# Interface substitutions in a minibinder against an Orchidvirus DUF1508 protein

The target was a DUF1508 domain-containing protein from Orchidvirus, or possibly one domain of it: MVTVAVNDYVIVYKSELNNEWRWVRKAGNHLILSTSSEGYAKASHARRMAGRCNPGSPVMVDEKHFSRKT

The starting design was a helical minibinder of 88 residues: HHLDLARMTDADLERISTEGEINEFFNSLYEQLNDDEAAEVYRYAFRAFMRAQREHPGREAVEAARIAMRRSRRRIRRALRRIRRRAQ

Structure prediction before any mutation:
């Protein structure tokens, strides 16, 4: 049985292994709780699936994929 | 359910508070901006979210997301103005 802890959150990121977008759910202490079983070609698809698969948890996009341009 | 960002007012933005509303807002925003435009908003929002968690480790994640949204407000308003201009 899965319960949503109020401190869980989800990070969407681009996998460096295959350049696909994925999500990972983390606890408030940042332990990885679960991850997507597959990657997605678009960040938007990964974000929507992250929310659908992890109701009750906010979804953030890892800033590394945006801030590294600077 | 797609948020109509071209019609979103400051009052509408202030009402966004639940995890679902926050997620839907950012999903809609990302869909309507190019990657460079989105980077400024998401970079600030991600950093603000992580900082809010560090500031109070027991804080609920949705509260950290609300703080992230509030701290990113200037960037969000700038992005919404771009979207409104494109819709004219």

The site centred on a target loop and strand running from Gly56 to Asp62. On one side lay the target's Val6, Asn7, Tyr9 and Ile11, and on the other its helix bearing Ser44, Arg47 and Arg48. Binder helix 2 met the loop and the target helix, helix 3 lay over the strands, and the start of helix 4 touched target Val6 and Pro58.

Structures and outcomes alike were computed rather than measured, so each change in binding reflects how a variant's predicted interface was rated. Every mutant was made from, and compared with, the baseline, meaning the best design up to that point. Substitutions always refer to the binder.

## N23M + N27M

Replacing two helix 2 asparagines, N23M + N27M, was computed to be strongly unfavorable. Binder Asn23 had hydrogen-bonded to the backbone of target Ser57 and Val59, and binder Asn27 to target Arg47. Methionine has no amide to make such bonds, which may be why the mutant could not be placed reliably on the target. The two losses could not be told apart.

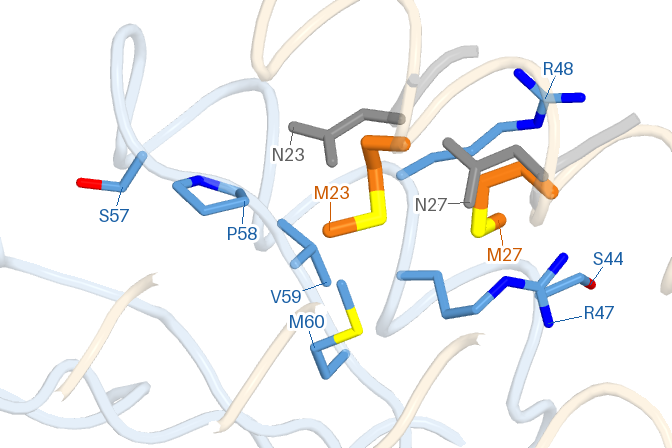
N23M + N27M overlaid on the earlier pose near target Arg47, Ser57 and Val59, with old side chains gray, new ones orange and target residues blue. Here and below, any dashes link polar atoms that lie close in one sampled model; the text follows the consensus of the predictions, so the two can differ.

## E19A

E19A, in helix 2, was computed to be strongly favorable and became the baseline. Binder Glu19 had hydrogen-bonded to the backbone of target Gly56. Alanine gave up that bond but still rested against target Gly56 and Ser57, while binder Tyr30 lost touch with target Ala43 and Ser44. The contacts alone did not explain the gain. Possibly, holding a charged, flexible side chain against this loop cost more than its hydrogen bond repaid.

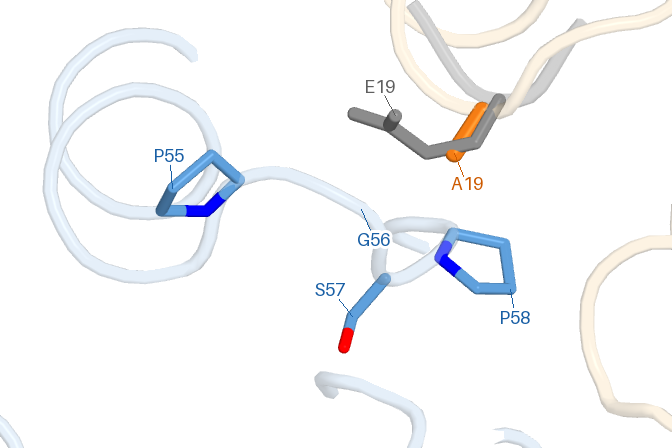
E19A beside target Gly56, Ser57 and Pro58.

## N23A + Y42W + A61M

The prediction for N23A + Y42W + A61M was strongly unfavorable, with no dependable binding mode. Alanine removed the amide of binder Asn23, and tryptophan enlarged a ring that had lain on target Val61 and Phe66. Binder Ala61 had sat close against target Asn7 and Pro58, with a main-chain hydrogen bond to target Val6, so methionine may have lacked room. Any of these could have done the damage.

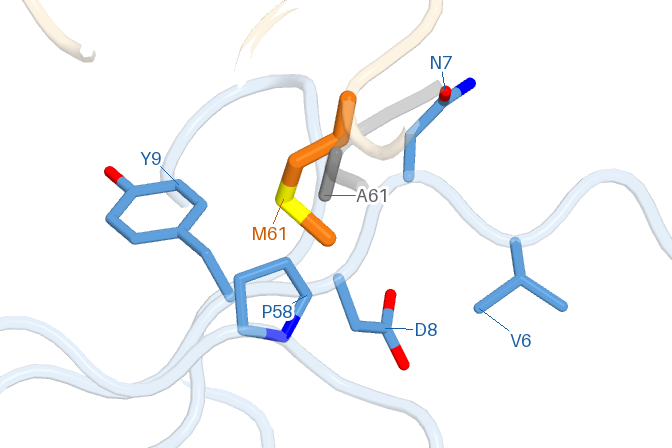
A61M among target Val6, Asn7, Tyr9 and Pro58.

## N27D

N27D was computed to be neutral and was not kept. The hydrogen bond from binder Asn27 to target Arg47 became a salt bridge with the same arginine, and packing against target Arg48 dropped away. An amide and a carboxylate of similar size apparently served about equally well.

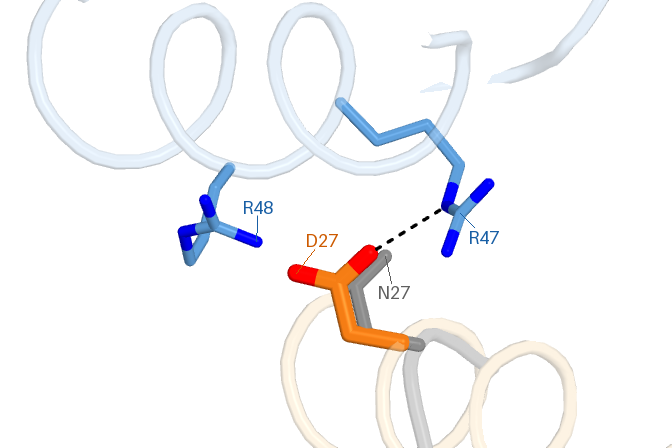
N27D with target Arg47 and Arg48.

## R47L + F49D + E60K

Together, R47L + F49D + E60K were computed to be strongly unfavorable, leaving the binder's placement uncertain. Binder Arg47 had formed a salt bridge with target Glu63, and binder Glu60 had touched target Val6. Binder Phe49 had covered target Tyr9, Pro58 and Met60. Putting a carboxylate on that largely nonpolar patch was a plausible cause, though it was not tested alone.

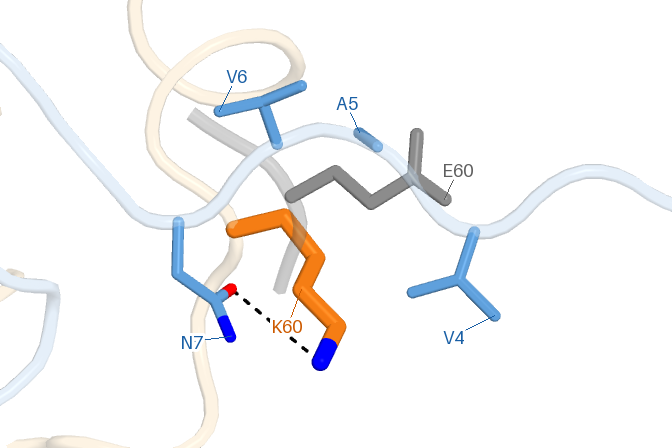
E60K near target Ala5, Val6 and Asn7.

## A19M + Y42F + F49L

A19M + Y42F + F49L also came out strongly unfavorable in the computation. Binder Met19 kept the loop contacts and added target Pro58. However, binder Phe42 only grazed target Met60, where tyrosine had lain on Val61 and Phe66, and binder Leu49 held target Pro58 but lost Tyr9 and Met60.

The neighbours rearranged, with binder Phe46 and Met50 moving onto target Tyr9 and binder Gln53 leaving it for the backbone of target Asn7. Poorer coverage by helix 3 or extra bulk at binder position 19 could have been responsible.

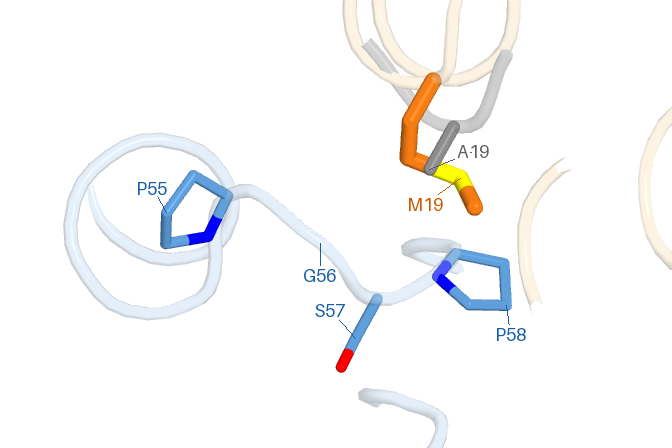
A19M beside the target loop from Pro55 to Pro58.

## R47H + A61V + A65I

The computed effect of R47H + A61V + A65I was strongly unfavorable. Binder His47 lost the salt bridge to target Glu63 and found no lasting partner. Binder Val61 exchanged the main-chain bond with target Val6 for a hydrogen bond to Asn7, and binder Ile65 reached target Met60 as well as Pro58.

The whole binder shifted, leaving target Phe66 and bringing its own Asp36 near the like-charged target Glu63. The branched side chains may have wedged helix 4 out of a position that alanines allowed.

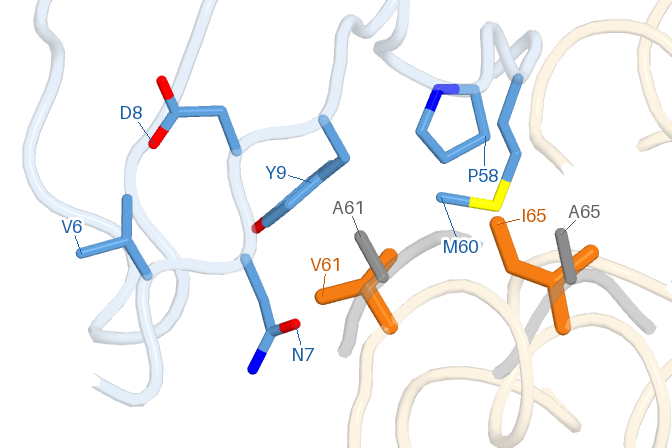
A61V + A65I with target Val6, Asn7, Pro58 and Met60.

## N23Y + R43Y + R47K

N23Y + R43Y + R47K was computed to be strongly unfavorable and gave no trustworthy complex. Both binder arginines had contacted target Glu63, although lysine at least preserved one positive charge. Tyrosine at binder position 23 was probably too large to reproduce asparagine's bonds to the target backbone, making it a reasonable suspect.

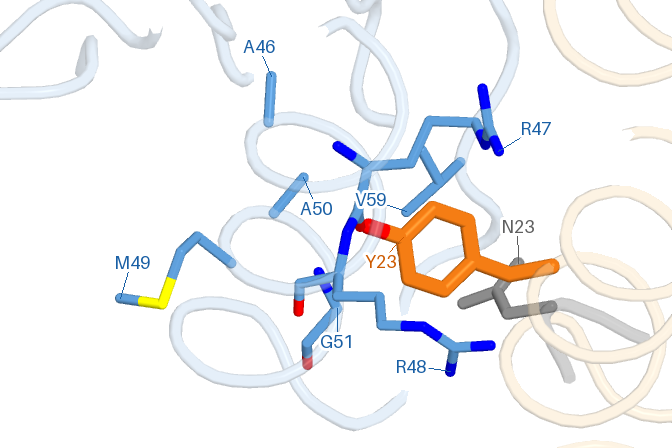
N23Y overlaid on the earlier pose near target Arg47, Gly51 and Val59.

## A19K + R59K

For A19K + R59K, the computed change was strongly unfavorable, and no convincing arrangement emerged. Binder Arg59, in a loop, had only brushed target Asn7, and lysine kept its charge. Suspicion therefore fell more on binder position 19, where a long, charged side chain again stood in place of alanine at the contact with target Gly56 and Ser57.

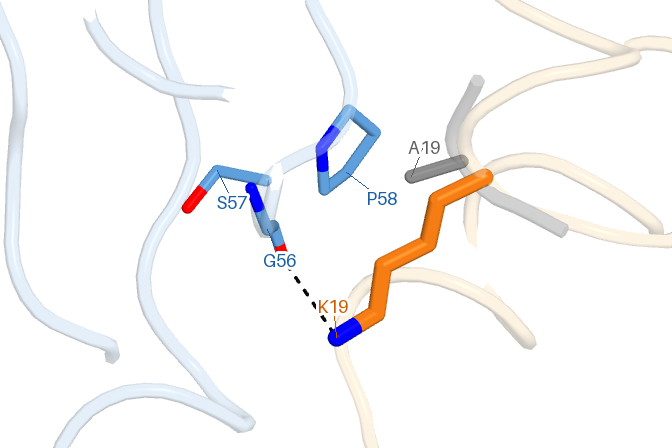
A19K with target Gly56, Ser57 and Pro58.

## E31D + F46Y

E31D + F46Y was computed to be favorable, and both joined E19A in the baseline. Binder Glu31 had paired with target Arg48, whereas the shorter aspartate made its salt bridge with target Arg47, already the partner of binder Asn27. Binder Tyr46 retained phenylalanine's contacts with target Ile11, Asp62 and Glu63, but not Val61. Gathering polar groups around one arginine may have helped, but neither substitution was tried separately.

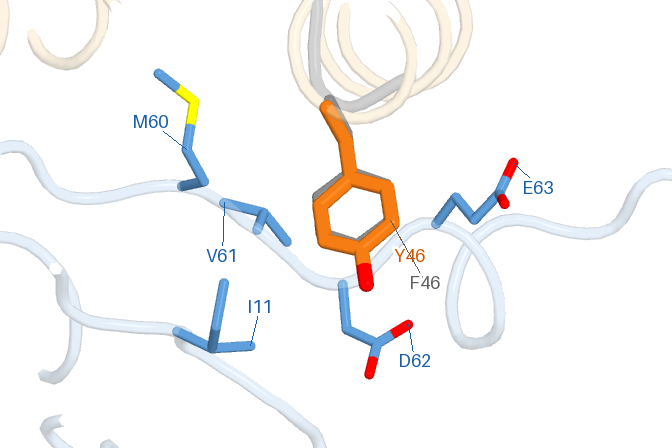
F46Y near target Ile11, Asp62 and Glu63.

## Y42Q + Y46F + E60S

The computation found Y42Q + Y46F + E60S favorable. It became the baseline, keeping binder Ala19 and Asp31 while restoring Phe46. Binder Tyr42 had hydrogen-bonded to target Arg47 and touched Val61 and Phe66, and glutamine kept only the Val61 contact. Binder Phe46 stayed on target Ile11 and Asp62, and binder Ser60 touched target Val6 just as glutamate had.

Elsewhere, binder Ala19, Ala39 and Arg47 lost packing with target Pro58, Phe66 and Glu63, respectively. These thinner contacts offered no clear reason for the gain, but suggested that packing on target Glu63 and Phe66 was dispensable.

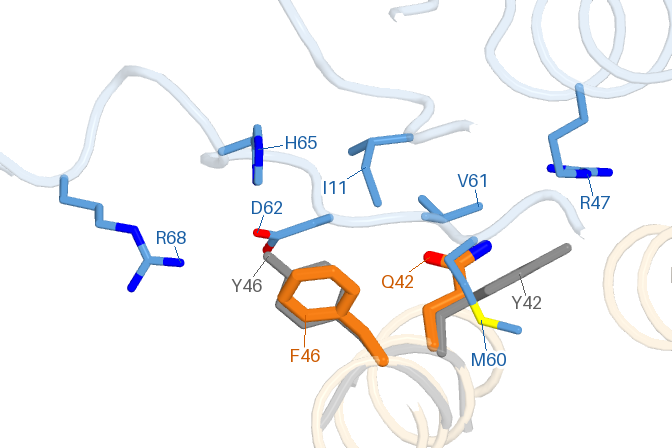
Y46F and Y42Q with target Ile11, Arg47, Val61 and Asp62.

## Q42M + Q53R

Q42M + Q53R, both in helix 3, was computed to be unfavorable. Binder Met42 made only glancing contact with target Arg47 and Val61, where glutamine had rested on Val61. Binder Arg53 gave up glutamine's packing on target Tyr9 and bonded to the backbone of target Asn7. The new hydrogen bond seemingly did not make up for the looser packing.

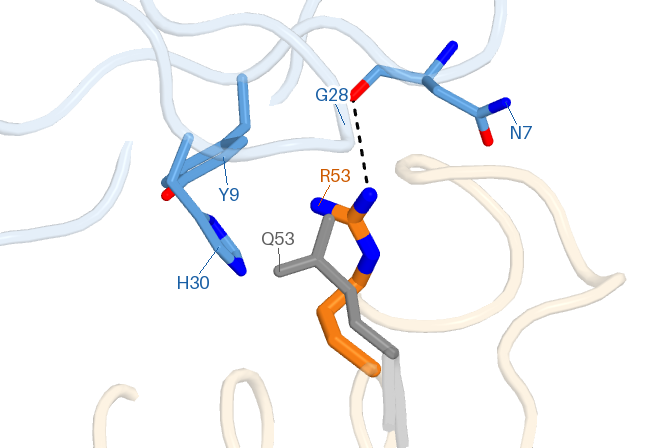
Q53R near target Asn7, Tyr9 and His30.

## N23L + F49Y + Q53Y

With N23L + F49Y + Q53Y, the predicted effect was strongly unfavorable and the binder had no well-defined position. Both tyrosines replaced residues that had touched target Tyr9, so crowding there was possible. Leucine resembles asparagine in shape, but its side chain cannot hydrogen-bond to target Ser57 and Val59. The result was consistent with binder position 23 needing polarity as well as fit.

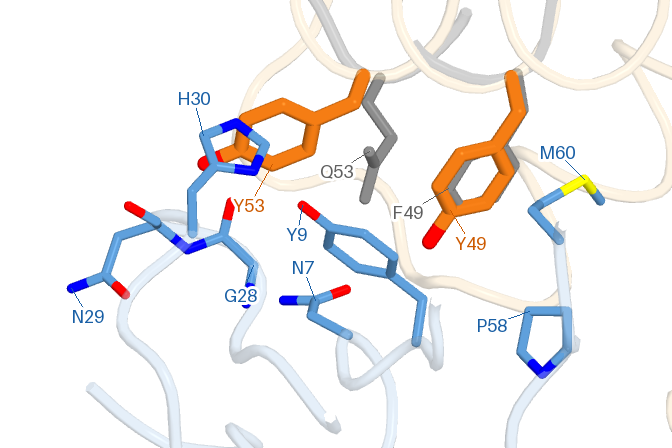
F49Y and Q53Y overlaid on the earlier pose near target Tyr9, His30, Pro58 and Met60.

## F46V + Q53I + A65W

F46V + Q53I + A65W was computed to be unfavorable. Binder Val46 moved from target Ile11 and Asp62 to Met60, binder Ile53 from target Tyr9 to His30, and binder Trp65 from target Pro58 to Met60. As the binder slid, its Ala19 left target Gly56 and Ser57 for Pro58, and its Asn23 lost the bond to target Ser57. Changes of size in helices 3 and 4 thus appeared to disturb helix 2 as well.

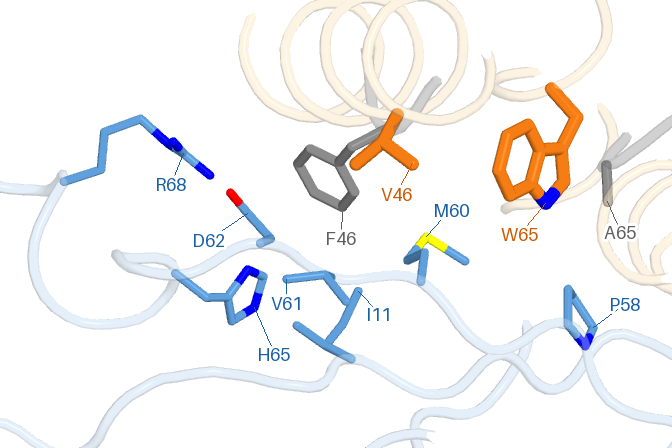
F46V and A65W with target Ile11, Pro58, Met60 and Asp62.

## F46M

On its own, F46M was computed to be neutral, so the baseline kept phenylalanine. Methionine held the contacts with target Ile11 and Asp62 and added Met60. A sizeable hydrophobic side chain seemed sufficient here, with or without a ring.

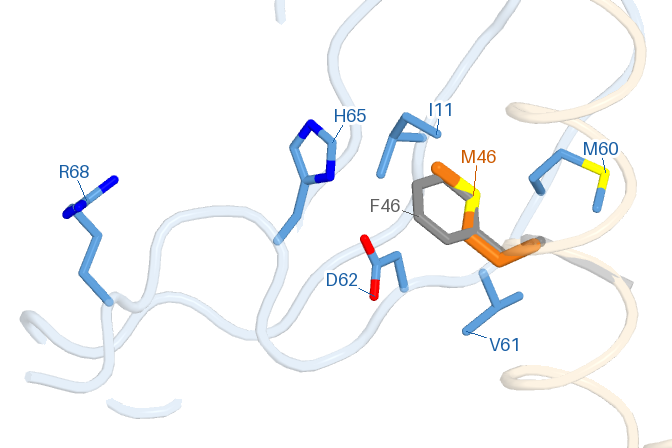
F46M beside target Ile11, Met60 and Asp62.

## N23R + D31E + F46R

The computed outcome of N23R + D31E + F46R was strongly unfavorable. Binder Arg23 touched target Gly51 and Val59 but made neither of asparagine's backbone hydrogen bonds. Binder Glu31 returned the salt bridge from target Arg47 to Arg48. Binder Arg46 paired with target Asp62 but left Ile11. The added charge pair apparently could not offset the combined losses.

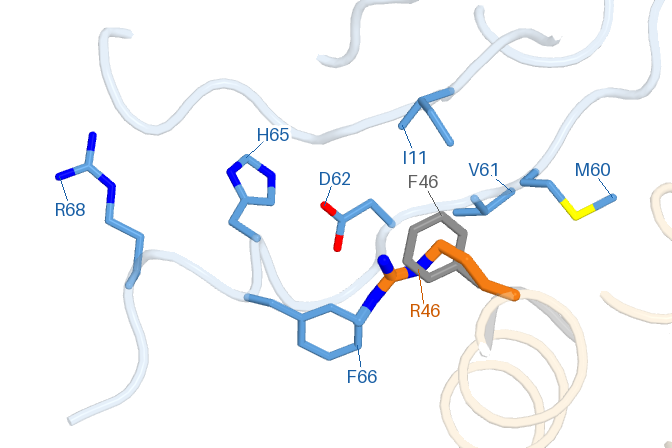
F46R among target Ile11, Met60, Asp62 and His65.

## N27S + Q53M + R59L

N27S + Q53M + R59L was computed to be unfavorable. Binder Ser27 still hydrogen-bonded to target Arg47, binder Met53 still lay on target Tyr9, and binder Leu59 skimmed target Asn7 as arginine had. With every partner unchanged, the contacts did not account for the decline.

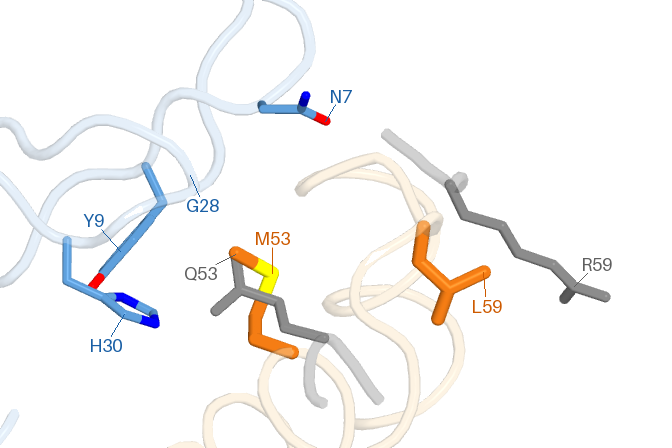
Q53M and R59L near target Asn7, Tyr9 and His30.

## F49H

The prediction for F49H was essentially neutral, and it was not carried forward. Histidine kept target Pro58 and Met60 but lost Tyr9, while binder Met50 gained a contact with target Met60. A smaller, more polar ring was therefore tolerated, perhaps because it still laid a flat face on the patch.

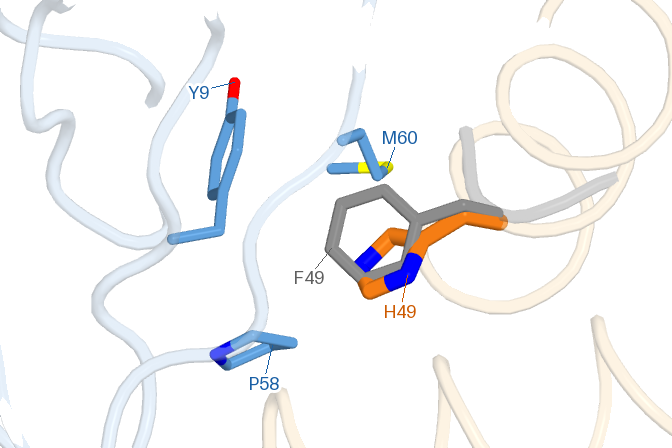
F49H with target Tyr9, Pro58 and Met60.

## E19A + E31D + Y42Q + E60S

The best design overall carried E19A + E31D + Y42Q + E60S and was computed to be strongly favorable relative to the start, with a confidently predicted interface.

Its sequence was: HHLDLARMTDADLERISTAGEINEFFNSLYDQLNDDEAAEVQRYAFRAFMRAQREHPGRSAVEAARIAMRRSRRRIRRALRRIRRRAQ

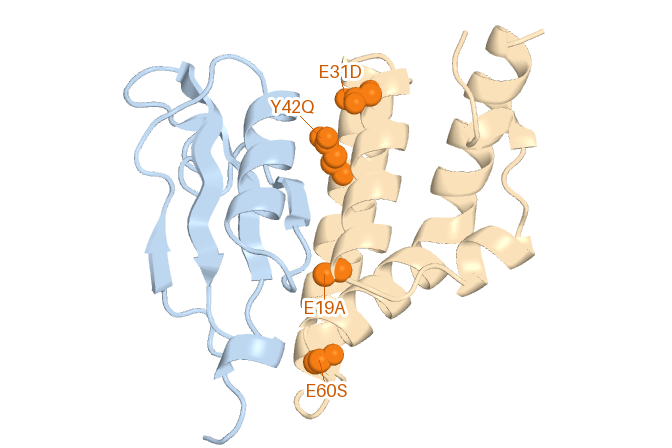
The whole final complex, with the target pale blue, the binder pale orange and side chains that differ from the start as orange spheres.

## What this target wants from a binder

Along binder helix 2, the predictions favored a small residue at position 19, against target Gly56 and Ser57, and asparagine at 23, bonding to the backbone of target Ser57 and Val59. E19A was the only gain traceable to one substitution. Every mutant lacking binder Asn23 was strongly unfavorable, though each carried other changes. Target Arg47 was well served by asparagine or aspartate at binder position 27 and, with less certainty, by aspartate at 31.

Along helix 3, they favored a large, mostly nonpolar side chain at binder position 46, over target Ile11, and a ring at 49, over target Pro58 and Met60. Binder Gln42 sufficed on target Val61, and no mutant replacing binder Gln53 on target Tyr9 matched its baseline. Beyond that helix, they favored Ser60 as part of a group of substitutions, and alanines at binder positions 61 and 65, which probably let helix 4 approach target Val6 and Pro58 closely.

The predictions argued against long or charged residues at binder position 19, loss of the amide at 23, charge at 46 or 49, and bulk at 61 or 65, although most of these warnings rested on combined substitutions. An extra hydrogen bond or salt bridge was not, by itself, a dependable sign of better predicted binding.